Client: What surface does this nanobody cover on DNA-directed RNA polymerase subunit epsilon?

Target sequence: MIFKVYYQESKKQNPKRENTHALYLDAVDYPTARAAVEENTPFNVEHIEQLSEKALAYEQQSPDFKLTEF

Starting nanobody: QVQLQESGGGLVQAGGSLRLSCAASGRTSDIYAMGWFRKAPGKEREFVAAIDLITGYTYYADSVKGRFAFSRDNAKNTVYLQMNSLKPEDTAVYYCVASDYGFSSLVFGRPDYYWGQGTQVTVSS

Folding the sequences together gives this model.
């Protein structure tokens, strides 16, 4: 399953929209996706969205799309 | 917690243009996507367009592709929908929506949306 992870690189207590980034990763479920980011990065995970097949196909058309591997 | 205010609707001749605006206020850090739906008399609500507020990526319904375009002003928490080459079939109430879950949920699924009150667009032949 492909997850879109919204995160911030800063440890600030109140996230700001300008500092929010997204990454994509392949994982078997939501807890696995969250653990992978938390165990391999210092990022502050804001939110995780699972992408449907249609959503993934659409977002893959972006030239900036890439899967993150740890 | 998020309020949406639409503007820019009106009457326009076929082939003409309008620019809709939607200003978001309140807890705007809680939203990840914004978009537009429309409701014409005798039809179900129809998805029109959406923008991912994080990546900037946009999605358009096939019926409006190439004619409608998103832009935004991050300083004002405002998105715009430029509607060109308007057709009588575009006549509807246009609703601004915002998603606190994500871009793909707004486009392909529906958990919970924030909705504006709507703005009327009328395209005369």
């Amino acid at each position: 399953m492909i997850f879109k992870v919204y995160y911030q690189e800063s440890k600030k207590q109140n996230p700001k929209r300008e500092n929010t980034h997204a990454l994509y990763l392949d994982a078997v479920d939501y807890p696995t996706a969250r653990a992978a980011v938390e165990e391999n990065t210092p990022f502050n995970v804001e939110h995780i969205e699972q992408l449907s097949e249609k959503a993934l196909a659409y977002e893959q058309q972006s030239p900036d799309f890439k899967l993150t591997e740890f | 917690q998020v309020q949406l205010q639409e503007s820019g609707g009106g009457l326009v001749q076929a082939g003409g243009s309008l620019r809709l605006s939607c200003a978001a206020s309140g807890r705007t850090s809680d939203i990840y996507a914004m978009g537009w739906f429309r409701k014409a008399p005798g039809k179900e609500r129809e998805f029109v367009a959406a923008i991912d507020l994080i990546t900037g990526y946009t999605y358009y319904a096939d019926s409006v592709k190439g004619r409608f375009a998103f832009s935004r002003d991050n300083a004002k928490n405002t998105v715009y929908l430029q509607m060109n080459s308007l057709k009588p079939e575009d006549t509807a109430v246009y609703y601004c929506v915002a998603s606190d879950y994500g871009f793909s949920s707004l486009v392909f699924g529906r958990p919970d949306y924030y909705w504006g009150q709507g703005t009327q667009v009328t395209v005369s032949s």

Consultant: Numbering each chain sequentially, it covers the target's strand residues Lys4, Tyr6 and Glu46 to Glu49, loop residue Arg17, and a helix bearing Lys54, Ala55 and Tyr58. All structures and binding effects here are computed, not measured.

Client: Does the Phe108Thr variant lose affinity?

Consultant: No, it gains predicted affinity and becomes the working design. In CDR3, Phe108 lies against target Lys54, Ala55 and Tyr58, whereas threonine only grazes Ser52. Binder Phe47 now reaches target Tyr58, so removing the ring may let the nanobody settle differently.

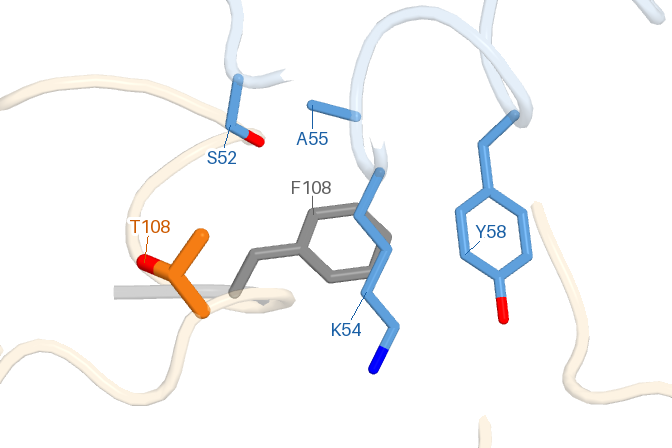
Phe108Thr near target Ser52, Lys54, Ala55 and Tyr58, with the old side chain gray, the new orange and target residues blue. These views use one predicted model apiece and draw its polar contacts as dashes; the description keeps to bonds found in a majority of the models.

Client: Should I expect Tyr101Asn to change binding?

Consultant: Yes, predicted binding is far worse, with no reliable pose. CDR3's Tyr101 rests on target His47 and Glu49 and hydrogen-bonds to Gln50's backbone. This design may depend on that reach.

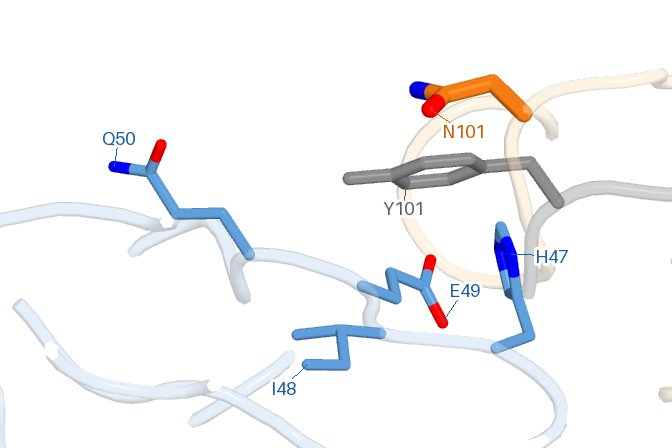
Tyr101Asn beside target His47, Glu49 and Gln50.

Client: In which direction does Thr28Ile/Asp30Glu/Val107Leu push binding?

Consultant: Predicted binding stays about level, so the working design stands. The two CDR1 positions hardly engage the target, and leucine covers target Lys54, Ala55 and Tyr58 as valine does.

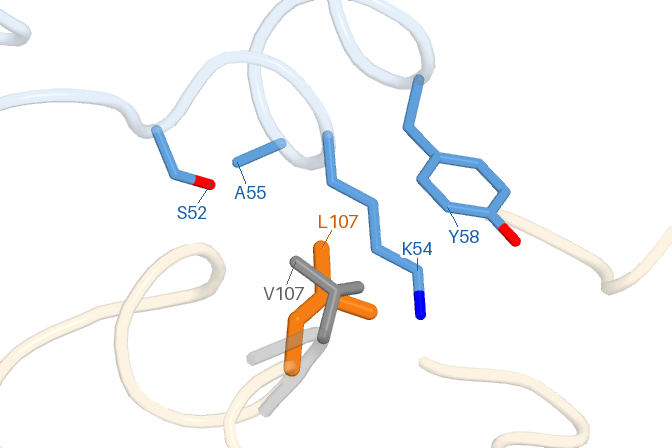
Val107Leu beside target Lys54, Ala55 and Tyr58.

Client: Would Leu53Phe/Ile54Leu/Tyr59Ser make the binder better?

Consultant: Probably not; it models far worse, without a dependable pose. In CDR2, Leu53 is peripheral, but Ile54 nestles against target Tyr6, Arg17, Thr20 and His21, and Tyr59 against Tyr58 and Glu59. Either patch could be disrupted.

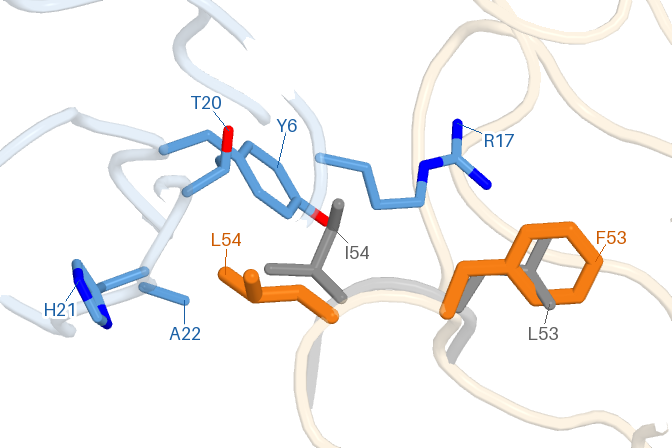
Ile54Leu and Leu53Phe, laid onto the earlier pose, near target Tyr6, Arg17, Thr20 and His21.

Client: True or false: Ile31Leu/Thr108Met would cost some binding.

Consultant: False; predicted binding improves, and both mutations join the working design. Position 31 keeps its backbone hydrogen bond to target Arg17, while flexible methionine settles against target Ser52 and Lys54. That packing may help, though neither mutation is isolated.

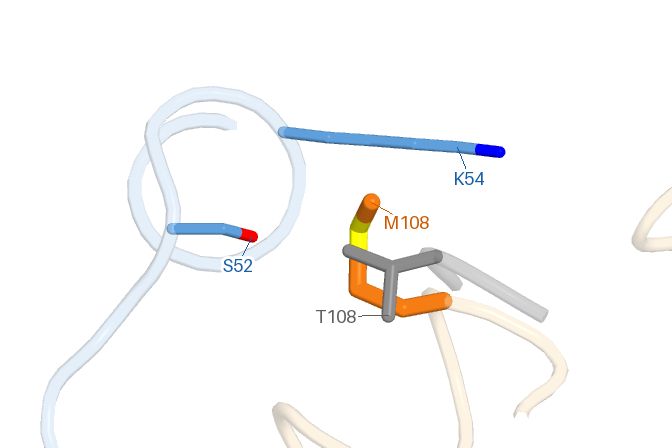
Thr108Met beside target Ser52 and Lys54.

Client: Does Tyr59Arg/Tyr101Asn/Phe103His lose affinity?

Consultant: Yes, predicted affinity drops sharply, and the pose becomes uncertain. Tyr59 and Phe103 both lean on target Tyr58 and Glu59, and Tyr101 on His47 and Glu49. More polar replacements probably sacrifice too much packing at once.

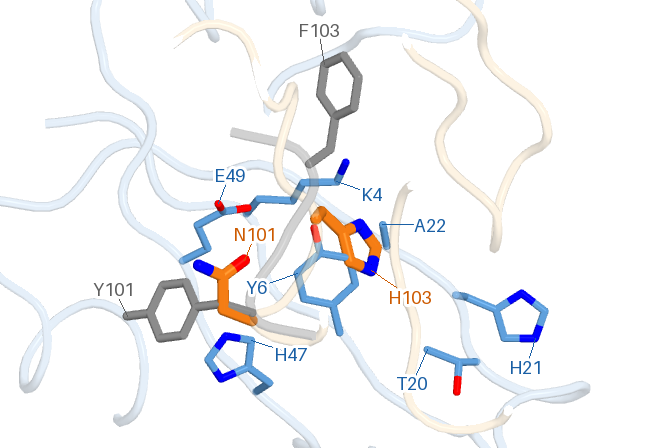
Phe103His and Tyr101Asn, laid onto the earlier pose, near target Lys4, Tyr6, His47 and Glu49.

Client: Should I expect Val107Gln to leave binding intact?

Consultant: No, expect it to weaken. Glutamine still meets target Lys54 and Tyr58, but binder Met108 loses Lys54. An amide may suit their greasy chain and ring less than valine does.

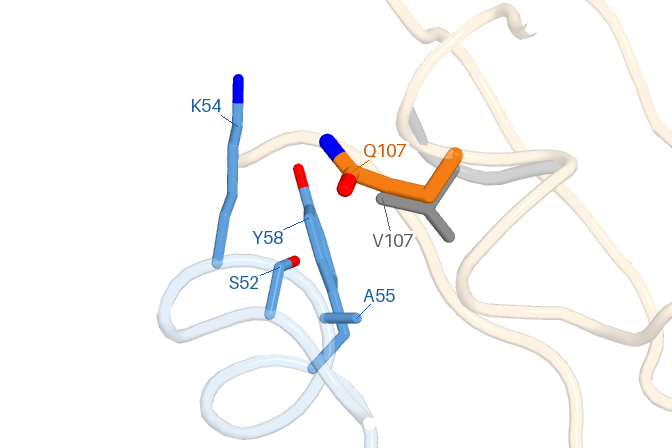
Val107Gln beside target Lys54 and Tyr58.

Client: Which way does Gly102Lys push binding?

Consultant: Steeply downward in the prediction, with no trustworthy pose. This CDR3 glycine skims target Tyr6 and Glu49. There may be no room for a side chain, even one attracted to glutamate.

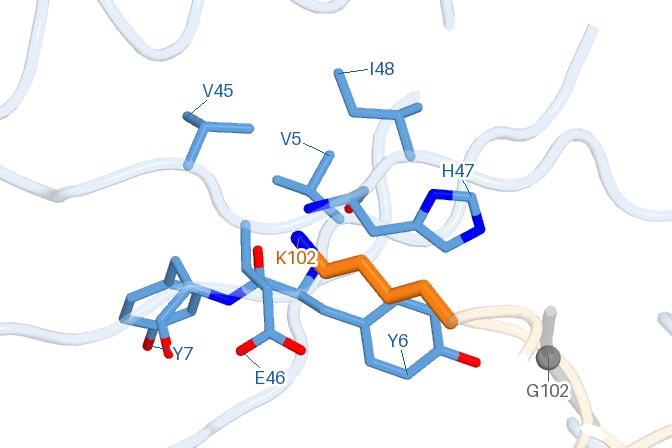
Gly102Lys, laid onto the earlier pose, near target Tyr6, Glu46 and His47.

Client: Would Tyr59Ile/Gly102Asn improve the binder?

Consultant: Probably not; it looks far worse, with no convincing modelled pose. That fits a need for glycine, but removing Tyr59's ring from target Tyr58 could also contribute.

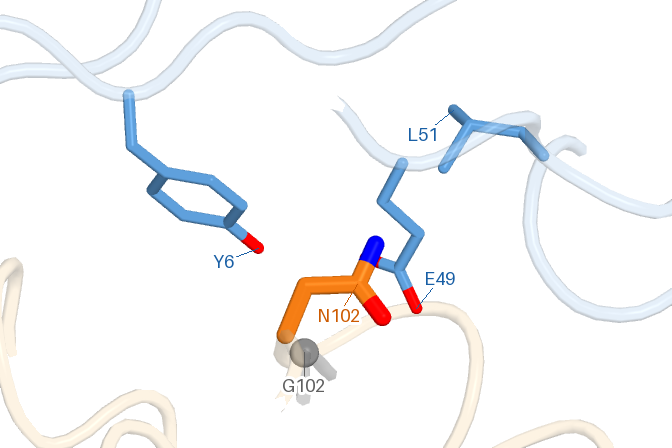
Gly102Asn, laid onto the earlier pose, near target Tyr6, Glu49 and Leu51.

Client: True or false: Ile54Ser/Val107Ile would cost binding.

Consultant: True; the predicted loss is large, and no firm pose emerges. Serine cannot match Ile54's coverage of target Tyr6, Thr20 and His21. It is the likelier cause, since position 107 tolerates leucine.

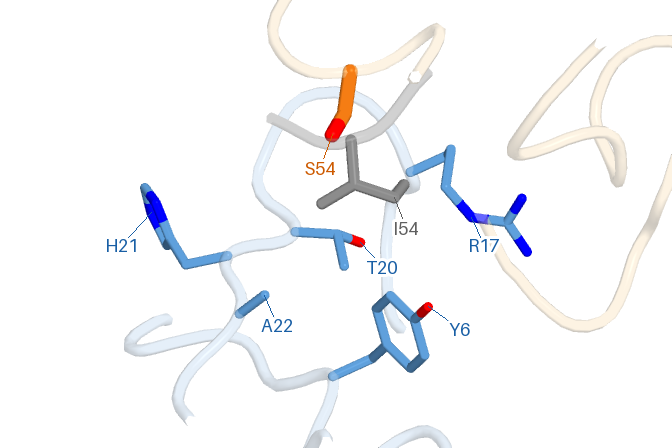
Ile54Ser, laid onto the earlier pose, near target Tyr6, Thr20 and His21.

Client: Does Tyr59Phe/Ser104Glu/Ser105Ala lose affinity?

Consultant: Yes, predicted affinity falls. Phe59 keeps tyrosine's packing, and Glu104 adds contacts with target Ser52 and Ala55. However, it brings negative charge beside target Glu49, and position 105 loses its backbone hydrogen bond there. Either might outweigh the additions.

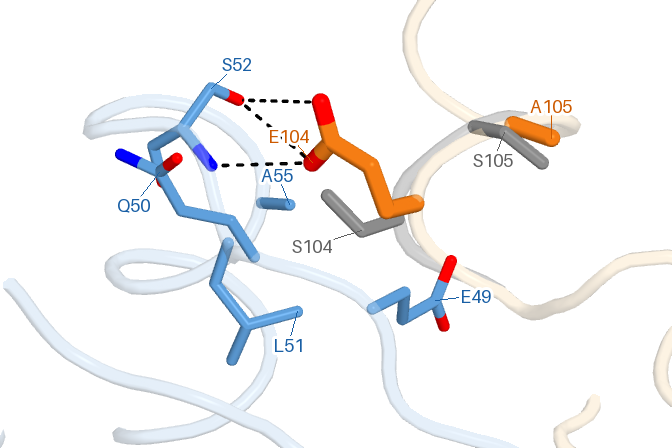
Ser104Glu and Ser105Ala beside target Glu49, Leu51, Ser52 and Ala55.

Client: Should I expect Tyr57Asn/Phe103Asn to change binding?

Consultant: Yes, for the worse, by prediction. CDR2's position 57 trades packing on target Ser62 and Pro63 for a hydrogen bond to Ser62. Asn103 keeps the backbone bond to target Glu49 but leaves Tyr58 and Glu59, plausibly the costlier loss.

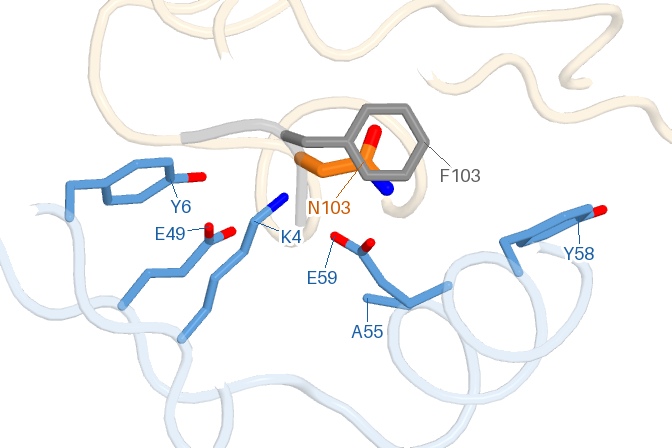
Phe103Asn near target Glu49, Tyr58 and Glu59.

Client: In which direction does Tyr32Trp push binding?

Consultant: Far downward, as modelled. In CDR1, tryptophan still touches target Tyr6 and His47, but loses Arg17 and the hydrogen bond to Glu46. Tyrosine's size and hydroxyl seem better matched to that acidic spot.

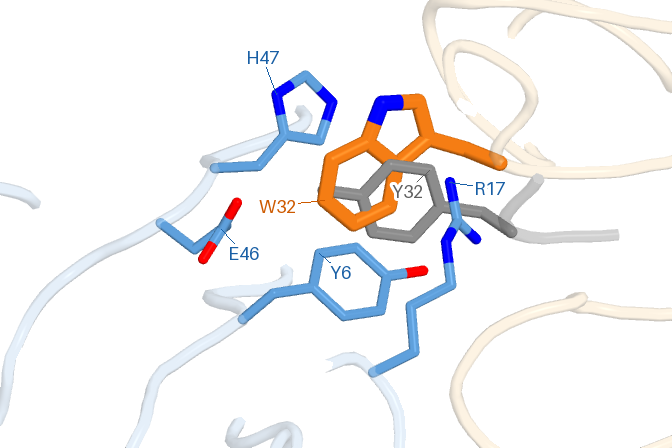
Tyr32Trp among target Tyr6, Arg17, Glu46 and His47.

Client: Would Tyr57Gln make the binder better?

Consultant: Probably, yes; predicted binding rises, and this becomes the working design. Glutamine leaves target Ser62 and Pro63 to hydrogen-bond with Glu59. Binder Tyr59 gains bonds to target Lys4 and Glu59, while binder Asp52 bonds to Tyr6 and escapes Glu59's like charge. This polar network may explain the gain.

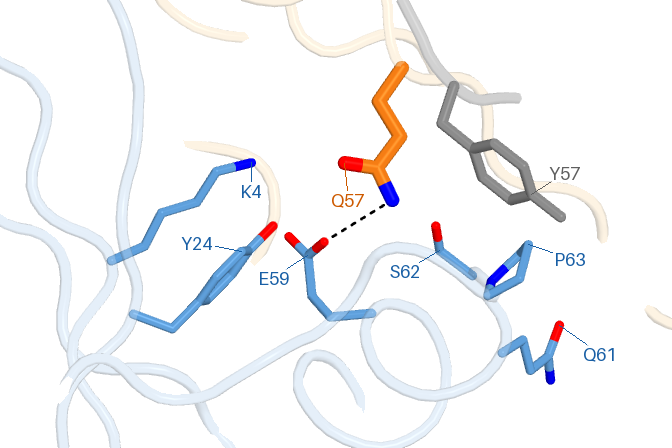
Tyr57Gln near target Lys4, Glu59, Ser62 and Pro63.

Client: True or false: Thr55Val/Tyr101Asn/Met108Asp would cost binding.

Consultant: False; it gains predicted binding, and all three enter the working design. CDR2's Val55 now rests on target His21, Asn101 adds a hydrogen bond to His47, and Asp108 swaps packing for a bond to Ser52. Binder Gly102 and Ser105 gain backbone bonds to target Glu49, though Gln57 releases Glu59. No mutation can take sole credit, and Tyr101Asn's earlier showing suggests its effect depends on context.

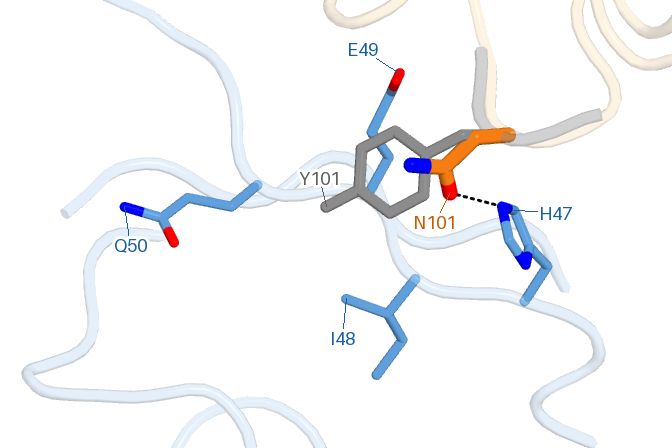
Tyr101Asn beside target His47, Glu49 and Gln50.

Client: Does Ser104Val lose affinity?

Consultant: Yes, a great deal in the prediction. Valine adds contact with target Ala55 but forfeits serine's hydrogen bonds to Ser52 and the Gln50 backbone. A small hydroxyl-bearing residue apparently suits this polar edge.

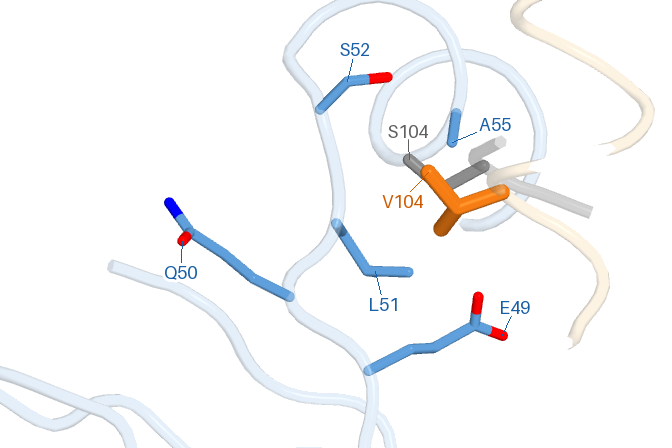
Ser104Val beside target Gln50, Ser52 and Ala55.

Client: Should I expect Tyr32Gln/Ile54Trp/Asp100Asn to leave binding intact?

Consultant: No, expect it to be far worse. Gln32 bonds to target Tyr6 but abandons Glu46 and His47, bulky Trp54 extends to Glu46, and position 100 has little contact either way. Backbone bonds to target Arg17 and His47 are lost too, suggesting shifted loops.

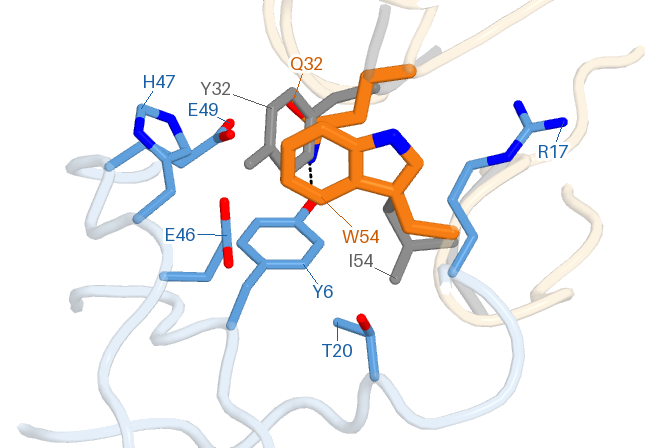
Ile54Trp and Tyr32Gln near target Tyr6, Arg17, Glu46 and His47.

Client: Which design comes out best?

Consultant: The one carrying Ile31Leu/Thr55Val/Tyr57Gln/Tyr101Asn/Met108Asp from those variants, with Asp108 standing where the start has phenylalanine. Its modelled interface is confident, and its predicted binding far exceeds the start's.

Final sequence: QVQLQESGGGLVQAGGSLRLSCAASGRTSDLYAMGWFRKAPGKEREFVAAIDLIVGQTYYADSVKGRFAFSRDNAKNTVYLQMNSLKPEDTAVYYCVASDNGFSSLVDGRPDYYWGQGTQVTVSS

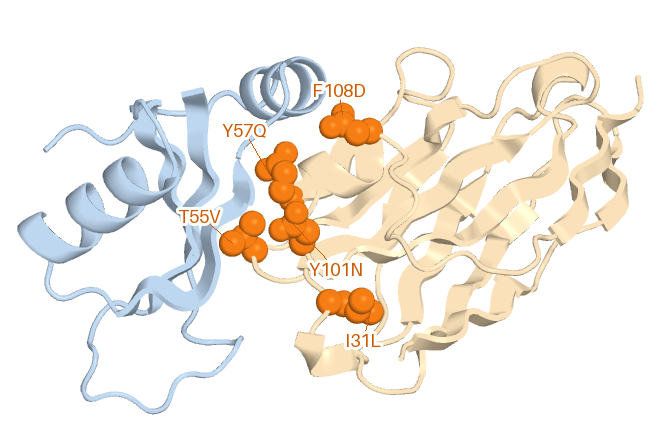
The final complex, target pale blue and binder pale orange, with side chains that differ from the start as orange spheres.

Client: What does this target want from a binder?

Consultant: The predictions favor a CDR3 whose backbone hydrogen-bonds along target His47 and Glu49, with glycine at 102 and serine at 104. They favor Tyr32 facing target Glu46, a compact hydrophobe at 54 against target Tyr6, and Asp52 pairing with target Lys4. Against the target helix, they prefer rings at binder positions 59 and 103 and an aliphatic residue at 107, although the evidence for 54, 59 and 103 comes from combined mutations. Glutamine suits 57, while 101 and 108 can be small and polar in suitable company.

They disfavor tryptophan at 32, lysine at 102, valine at 104, glutamine at 107, phenylalanine at 108 and, less certainly, added negative charge beside target Glu49.